Engineer: The target is a DUF86 domain-containing protein from Chloroflexota: MRNDEVLLLDVLIAARRILEFVGKLDFAAFEHDEKTKSAVIREIQVIGEASRLLSSQAKENHSAVDWAAMAGMRNRVIHEYFNIDVDIVWDVIQNDIPALAAHLSTLLPASDEE

The starting antibody Fv is: VH: QVQLQESGPGLVKPSETLSLTCTVSGFSISEHAWHWVRQAPGKGLEWLGVIVGSVFISYNTPFTSRLTISVDTSKNQFSLKLSSVTAADTAVYYCARTENNPLAHWGQGTLVTVSS VL: EIVLTQSPDFQSVTPKEKVTITCRASQSLSIYLHWYQQKPDQSPKLLIKHVSKSASGIPSRFSGSGSGTDFTLTINSLEAEDAATYYCQQGLSDQYTFGQGTKLEIK

A model of the two together, with the target as the first chain:
């Protein structure tokens, strides 16, 4: 689908939004911040859906990224009865999200991202 | 200014593991994409692999079974290990960083010779 | 998998002449084609990024052009210090590949 560039940009924007929403919060502050947790979960869903929709060629061109893991990210962080696993969400924020943003911002010619 | 410096043994015996470290100054290693590239004497540039944000790794396909790239964030370093080396692995090894896609920053390179 | 083929492999050139080096890709690259200069015993140096944009500090005599699968590096009015090997490189895939190189020597 020729929309792969849009989907990759959607992933990058969502990853950047997560980092912005979390800001300088530590785990304890994040754990008790229901508004920020909800905002982060929404952006995780955006990343998951965009990752699922990417073409095989786009996934090959960005082979360093585990796109299957990105597509399944929501299911890893949300349990039955809409319970959020805060430890897993925090791990995703601290590790997967920065790496995803670094990959896309470094390898895409994104000089117009203002 | 970004500086990248390769370090490691200049001589490795056949069948052993080649191990190199790139020390980075000026930028946090976890926020960028870091590459290894090599060049055999008199030959062209050969891309080996990339590690992004300490987490995402892609290897040049022929090297997948022998090559490991890793990061030590506490030392702001990333490393190359190439197992089961032969004389064909004799080369100058470069570390490099992407900037908006191309490899904009390169280390000085270090010659590694594989010989008895 | 993406193969880059440069022409020529070698060229002996006279100062002040115009030099053209080509790079042909096995598939369309969009803007993900870059050029590097490597002088003897030195690291590669980025010259042209994204087909046609000069890297920082690069003399204006170096220019790039092309699209799709066919790309060109041009040196307008060659200087002696331009004796080097030149490489094209694709970044469309995160599995980067280089052309085989073009060596320029001064007559």
């Amino acid at each position: 689908m020729r929309n792969d560039e849009v989907l990759l940009l959607d992933v990058l924007i969502a990853a950047r939004r997560i980092l912005e929403f979390v800001g300088k919060l530590d785990f304890a502050a994040f754990e008790h911040d229901e508004k920020t947790k909800s905002a982060v979960i929404r952006e995780i869903q955006v990343i998951g859906e965009a990752s699922r929709l990417l073409s095989s060629q786009a996934k090959e061109n960005h082979s360093a990224v585990d796109w299957a893991a990105m597509a399944g990210m929501r299911n890893r962080v949300i349990h039955e009865y809409f319970n959020i696993d805060v430890d897993i969400v925090w791990d995703v924020i601290q590790n997967d999200i920065p790496a995803l943003a670094a990959h896309l911002s470094t390898l895409l010619p994104a000089s117009d991202e203002e | 200014q970004v500086q990248l410096q390769e370090s490691g043994p200049g001589l490795v015996k056949p069948s052993e593991t080649l191990s190199l470290t790139c020390t980075v100054s000026g930028f946090s290693i976890s926020e960028h994409a870091w590459h290894w590239v090599r060049q055999a004497p008199g030959k062209g540039l050969e891309w080996l692999g990339v590690i992004v944000g300490s987490v995402f790794i892609s290897y040049n396909t022929p090297f997948t079974s022998r090559l490991t790239i890793s990061v030590d964030t506490s030392k702001n370093q990333f490393s190359l290990k190439l197992s089961s080396v032969t004389a064909a692995d004799t080369a100058v090894y470069y570390c490099a960083r992407t900037e908006n896609n191309p490899l904009a920053h390169w280390g000085q390179g270090t010659l590694v010779t594989v010989s008895s | 998998e993406i193969v880059l083929t440069q022409s020529p492999d070698f060229q002996s050139v006279t100062p002040k002449e115009k030099v053209t080096i080509t790079c042909r890709a096995s598939q369309s690259l969009s803007i993900y084609l870059h050029w590097y200069q490597q002088k003897p015993d030195q690291s590669p140096k980025l010259l042209i990024k994204h087909v046609s944009k000069s890297a920082s500090g690069i003399p204006s005599r170096f220019s790039g052009s092309g699209s799709g699968t066919d790309f060109t590096l041009t040196i307008n009015s060659l200087e002696a210090e331009d004796a080097a090997t030149y490489y094209c490189q694709q970044g469309l895939s995160d599995q980067y590949t280089f052309g085989q190189g073009t060596k320029l020597e001064i007559k």

Where do they meet?

Analyst: The antibody covers two target stretches, N61 to V65 and A99 to P109, each running from a helix into a loop. All structures and outcomes here come from computation, with nothing measured experimentally. Numbering is sequential along each chain, and antibody residues are marked heavy or light.

Engineer: How does heavy E31D+T98Q+N100R with light Q95V fare?

Analyst: It ranks far lower than the start, which remains the incumbent. Originally, heavy T98 rests against target T106 and L107, and heavy N100 shares a backbone hydrogen bond with T106. Longer side chains may crowd this spot, but the mutant cannot be placed reliably.

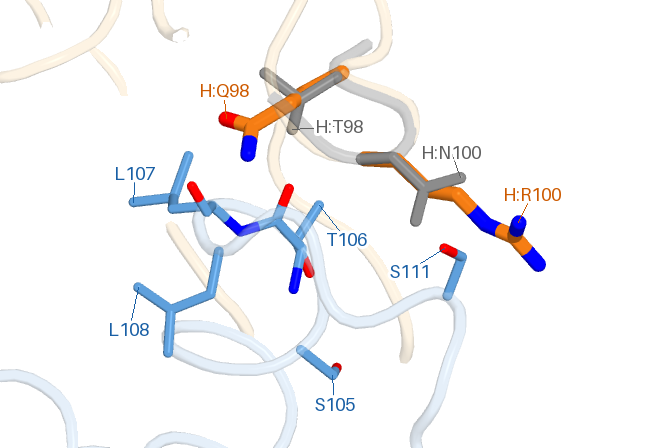
Heavy N100R+T98Q overlaid on the earlier pose near target T106 and L107, with old side chains gray, new ones orange and target residues blue. Throughout, dashed lines are the polar contacts of just the one model drawn; the text follows the consensus of the predictions, so the two can differ.

Engineer: And heavy I57V+S58R+N100S with light D94E?

Analyst: The ranking is essentially unchanged, so the incumbent stays. Heavy positions 58 and 100 lose their hydrogen bonds to target S63 and T106, while light S30 gains one to target E5. Light E94 preserves the aspartate's bonds to target N61, S63 and A64, suggesting that a longer carboxylate can fit.

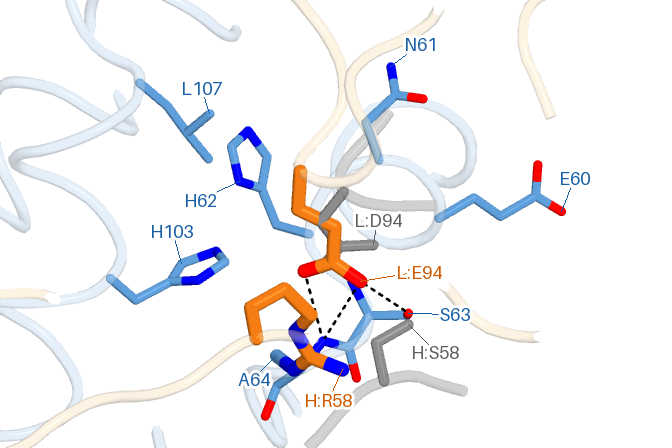
Light D94E and heavy S58R beside target N61, S63 and A64.

Engineer: What about heavy F56Y with light I31A+S93Y+D94N?

Analyst: The predicted effect is strongly negative, with no dependable pose. Heavy F56 lies against target A64, V65, A99, L100 and H103, a largely nonpolar patch where a hydroxyl may be unwelcome. Light D94 also loses its charge, so the cause is uncertain.

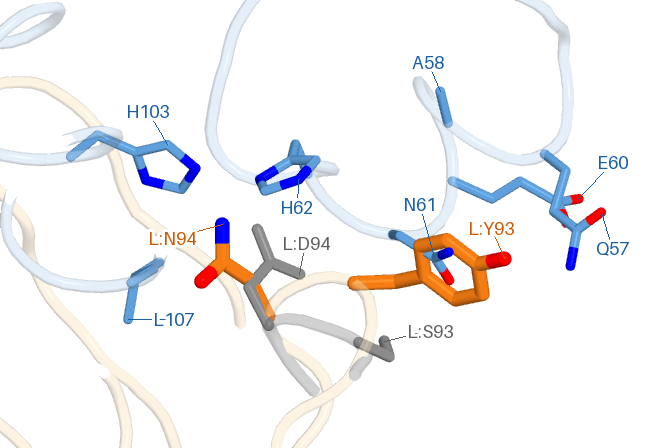
Light D94N+S93Y overlaid on the earlier pose near target E60, N61 and H62.

Engineer: What does heavy E31D+F56M+T98V with light K49N do?

Analyst: It ranks higher and becomes the incumbent. Heavy M56 reaches the same five target residues as phenylalanine, perhaps fitting them more flexibly. Heavy V98 keeps target T106 but gives up L107, while heavy D31 and light N49 make no lasting contact. The contacts do not reveal which mutation helps.

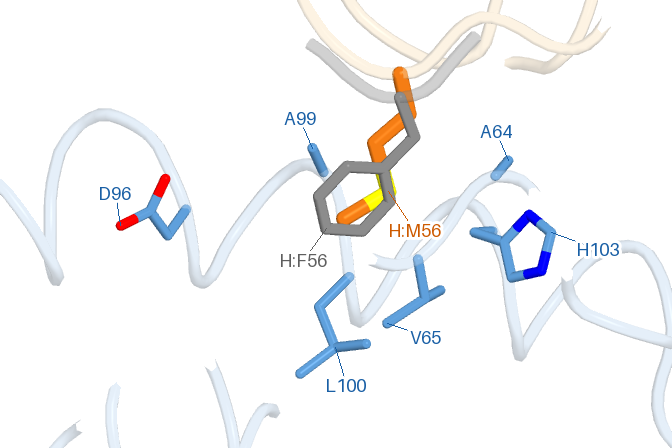
Heavy F56M among target A64, V65, A99, L100 and H103.

Engineer: How about heavy V52L+S58F with light Y32L+Y96F?

Analyst: That scores far below the incumbent. Beforehand, heavy V52 touches target A102 and H103, light Y32 meets target P109, and light Y96 meets target L107. Reshaping all these contacts may spoil the fit, though the new arrangement is too uncertain to read.

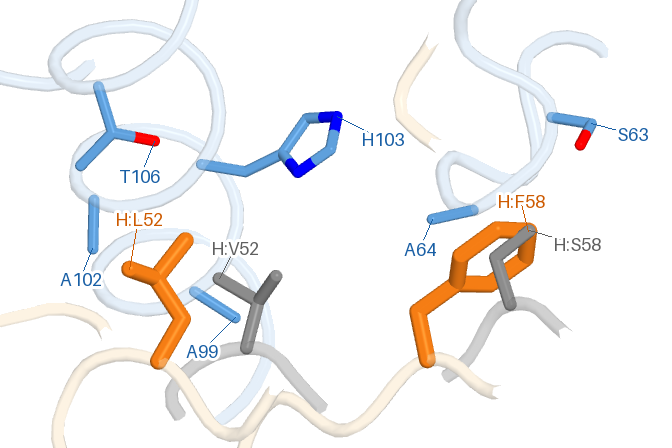
Heavy V52L+S58F near target S63, A64, A102 and H103.

Engineer: And heavy D31W with light S93H?

Analyst: It ranks much lower and has no trustworthy pose. Heavy D31 has no steady partner, whereas light S93 sits against target N61. Either new ring could be too bulky for its surroundings.

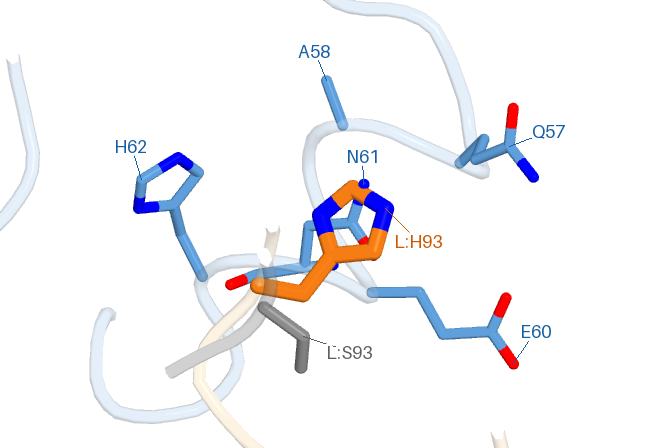
Light S93H overlaid on the earlier pose beside target E60 and N61.

Engineer: What happens with heavy N100D and light D94S?

Analyst: The predicted effect is sharply negative. In the incumbent, heavy N100 hydrogen-bonds to the backbone of target A110, and light D94 to those of target S63 and A64. Serine may be too short to bridge that loop, but without a reliable pose the added heavy-chain charge is also suspect.

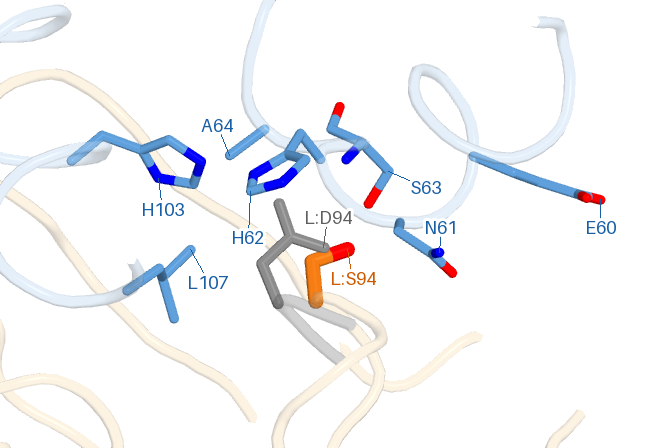
Light D94S overlaid on the earlier pose near target H62, S63 and A64.

Engineer: Where does heavy V52W with light H50M land?

Analyst: It scores above the incumbent and replaces it. Heavy W52 keeps valine's contacts with target A102 and H103, reaches A64 and hydrogen-bonds to T106, as suits a broad ring carrying an NH donor. Light M50 settles against target P109, where histidine has no steady contact. Either or both could explain the gain.

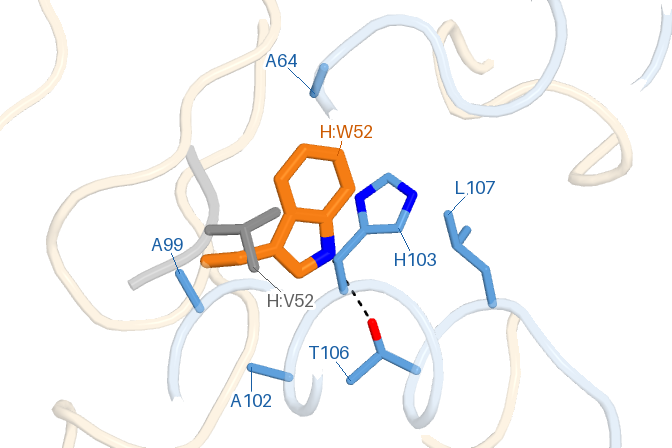
Heavy V52W beside target A64, A102, H103 and T106.

Engineer: And heavy S58E with light L92D?

Analyst: This mutant ranks far lower, and its placement is unresolved. Heavy S58 only grazes target S63 and A64, as light L92 does target N61. Added negative charge near light D94 and target E60 may be unfavorable.

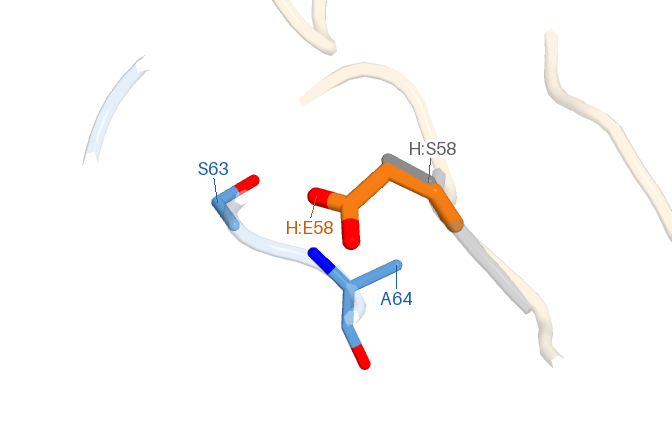
Heavy S58E overlaid on the earlier pose beside target S63 and A64.

Engineer: What about heavy W52S+M56I with light G91L+D94E?

Analyst: It scores far below the incumbent, with no convincing pose. Serine cannot cover the surface that heavy W52 does, and leucine at light 91 may crowd target L107. Light D94E appears earlier in a neutral mutant, making it a less obvious culprit.

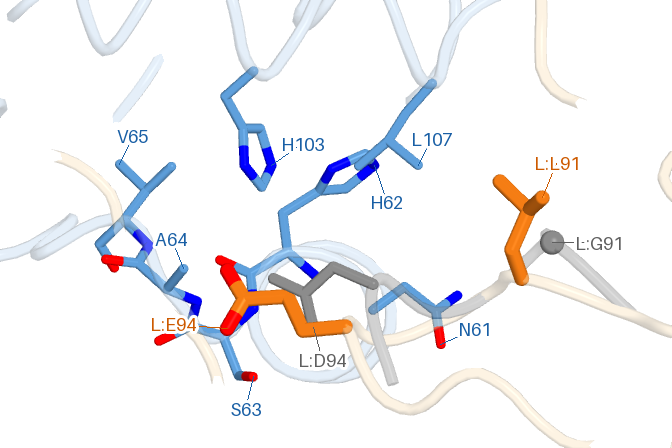
Light D94E+G91L overlaid on the earlier pose near target S63, H103 and L107.

Engineer: How does heavy G53A+V98I with light L92I+Y96M compare?

Analyst: The predicted effect is large and negative. Heavy I98 still meets target T106, but light M96 loses the tyrosine's contact with target L107, and the antibody shifts. The ring may help set the orientation, though the other mutations could also move it.

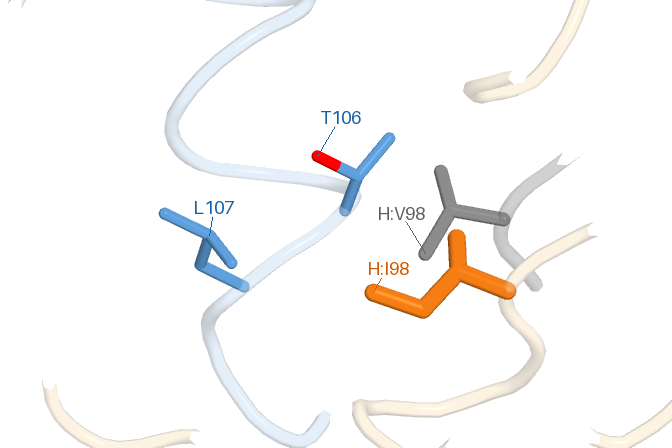
Heavy V98I beside target T106 and L107.

Engineer: And light Q95K alone?

Analyst: It ranks higher and is carried forward. Lysine, like glutamine, only brushes target S63, although neighboring light D94 now packs against that serine. An indirect effect on loop shape or local charge is plausible, since the lysine's own contacts explain little.

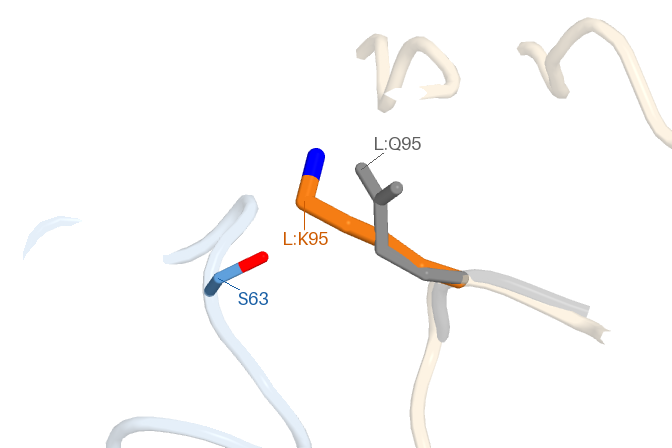
Light Q95K near target S63.

Engineer: What does light Y32W do alone?

Analyst: It ranks much lower. Tryptophan extends the tyrosine's contact with target P109 to L107 and L108. However, heavy N101 loses its hydrogen bond to the target L107 backbone, and light M50 loses target P109. The larger ring seems to gain surface at its neighbors' expense.

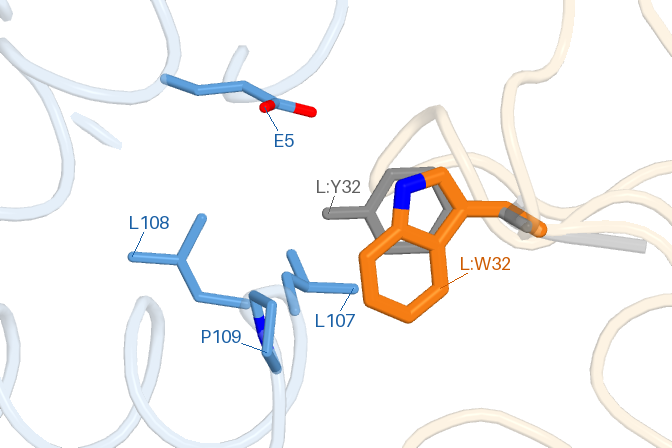
Light Y32W beside target L107, L108 and P109.

Engineer: What about heavy W52V+M56F+V98T with light M50H, restoring four starting residues?

Analyst: That scores far below the incumbent. Heavy V52 lacks the tryptophan's contacts with target A64 and L107 and its bond to T106. Heavy T98 only skims the target, and light H50 leaves target P109. Heavy F56 adds target L100, apparently without compensating. This supports the incumbent's four residues as a group.

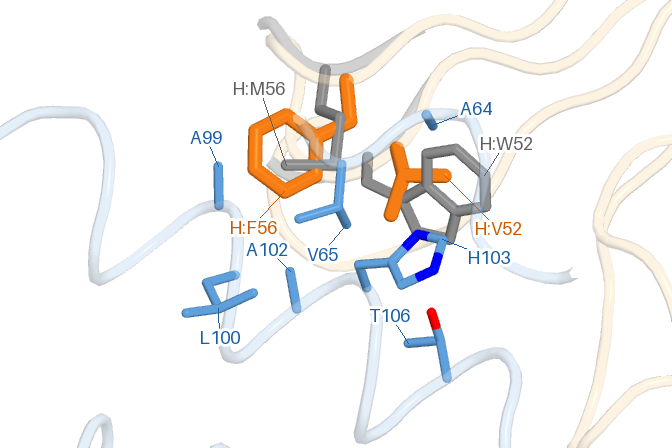
Heavy M56F+W52V among target A64, A99, H103 and T106.

Engineer: And heavy V98L with light D94L?

Analyst: The predicted effect is strongly negative, and no clear pose emerges. Leucine at light 94 cannot make the aspartate's side-chain hydrogen bonds to target S63 and A64, a likely cost. Heavy L98 may also fit target T106 less well than valine.

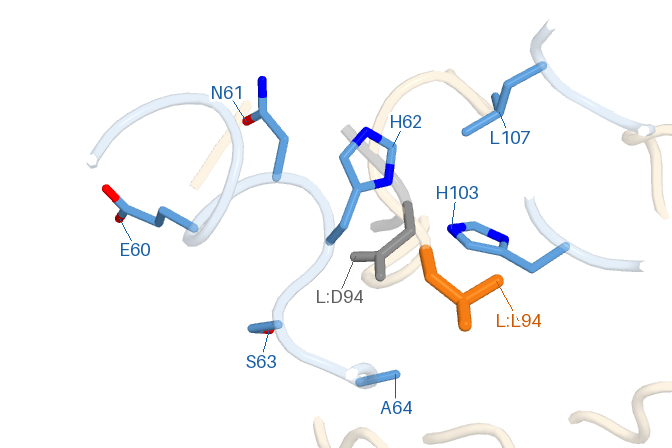
Light D94L near target N61, S63, A64 and H103.

Engineer: Which design is best overall?

Analyst: The one with heavy E31D+V52W+F56M+T98V and light K49N+H50M+Q95K. It ranks far higher than the start, and its interface is predicted with moderate confidence: VH: QVQLQESGPGLVKPSETLSLTCTVSGFSISDHAWHWVRQAPGKGLEWLGVIWGSVMISYNTPFTSRLTISVDTSKNQFSLKLSSVTAADTAVYYCARVENNPLAHWGQGTLVTVSS VL: EIVLTQSPDFQSVTPKEKVTITCRASQSLSIYLHWYQQKPDQSPKLLINMVSKSASGIPSRFSGSGSGTDFTLTINSLEAEDAATYYCQQGLSDKYTFGQGTKLEIK

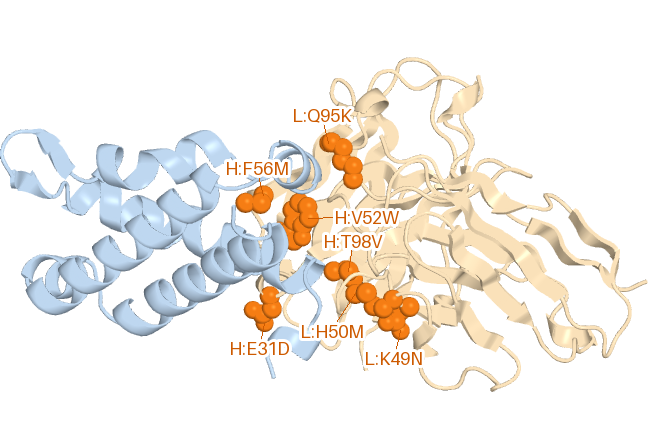
The final complex, with the target pale blue, the antibody pale orange and mutated side chains as orange spheres.

Engineer: So what does this target want from a binder?

Analyst: Along the target helix from A99 to L107, the predictions favor tryptophan at heavy 52, flexible methionine at heavy 56 and compact valine at heavy 98, though none is tested alone. Heavy N101 supplies hydrogen bonds to the target backbone, light Y96 covers target L107, and light Y32 and M50 share target P109. At the target's S63 loop, they favor a carboxylate at light 94 with lysine beside it at light 95.

They argue most directly against tryptophan at light 32. More tentatively, since these mutations come in groups, they disfavor neutral residues at light 94, shrinking heavy W52, replacing light Y96, and adding acids at heavy 58 and light 92.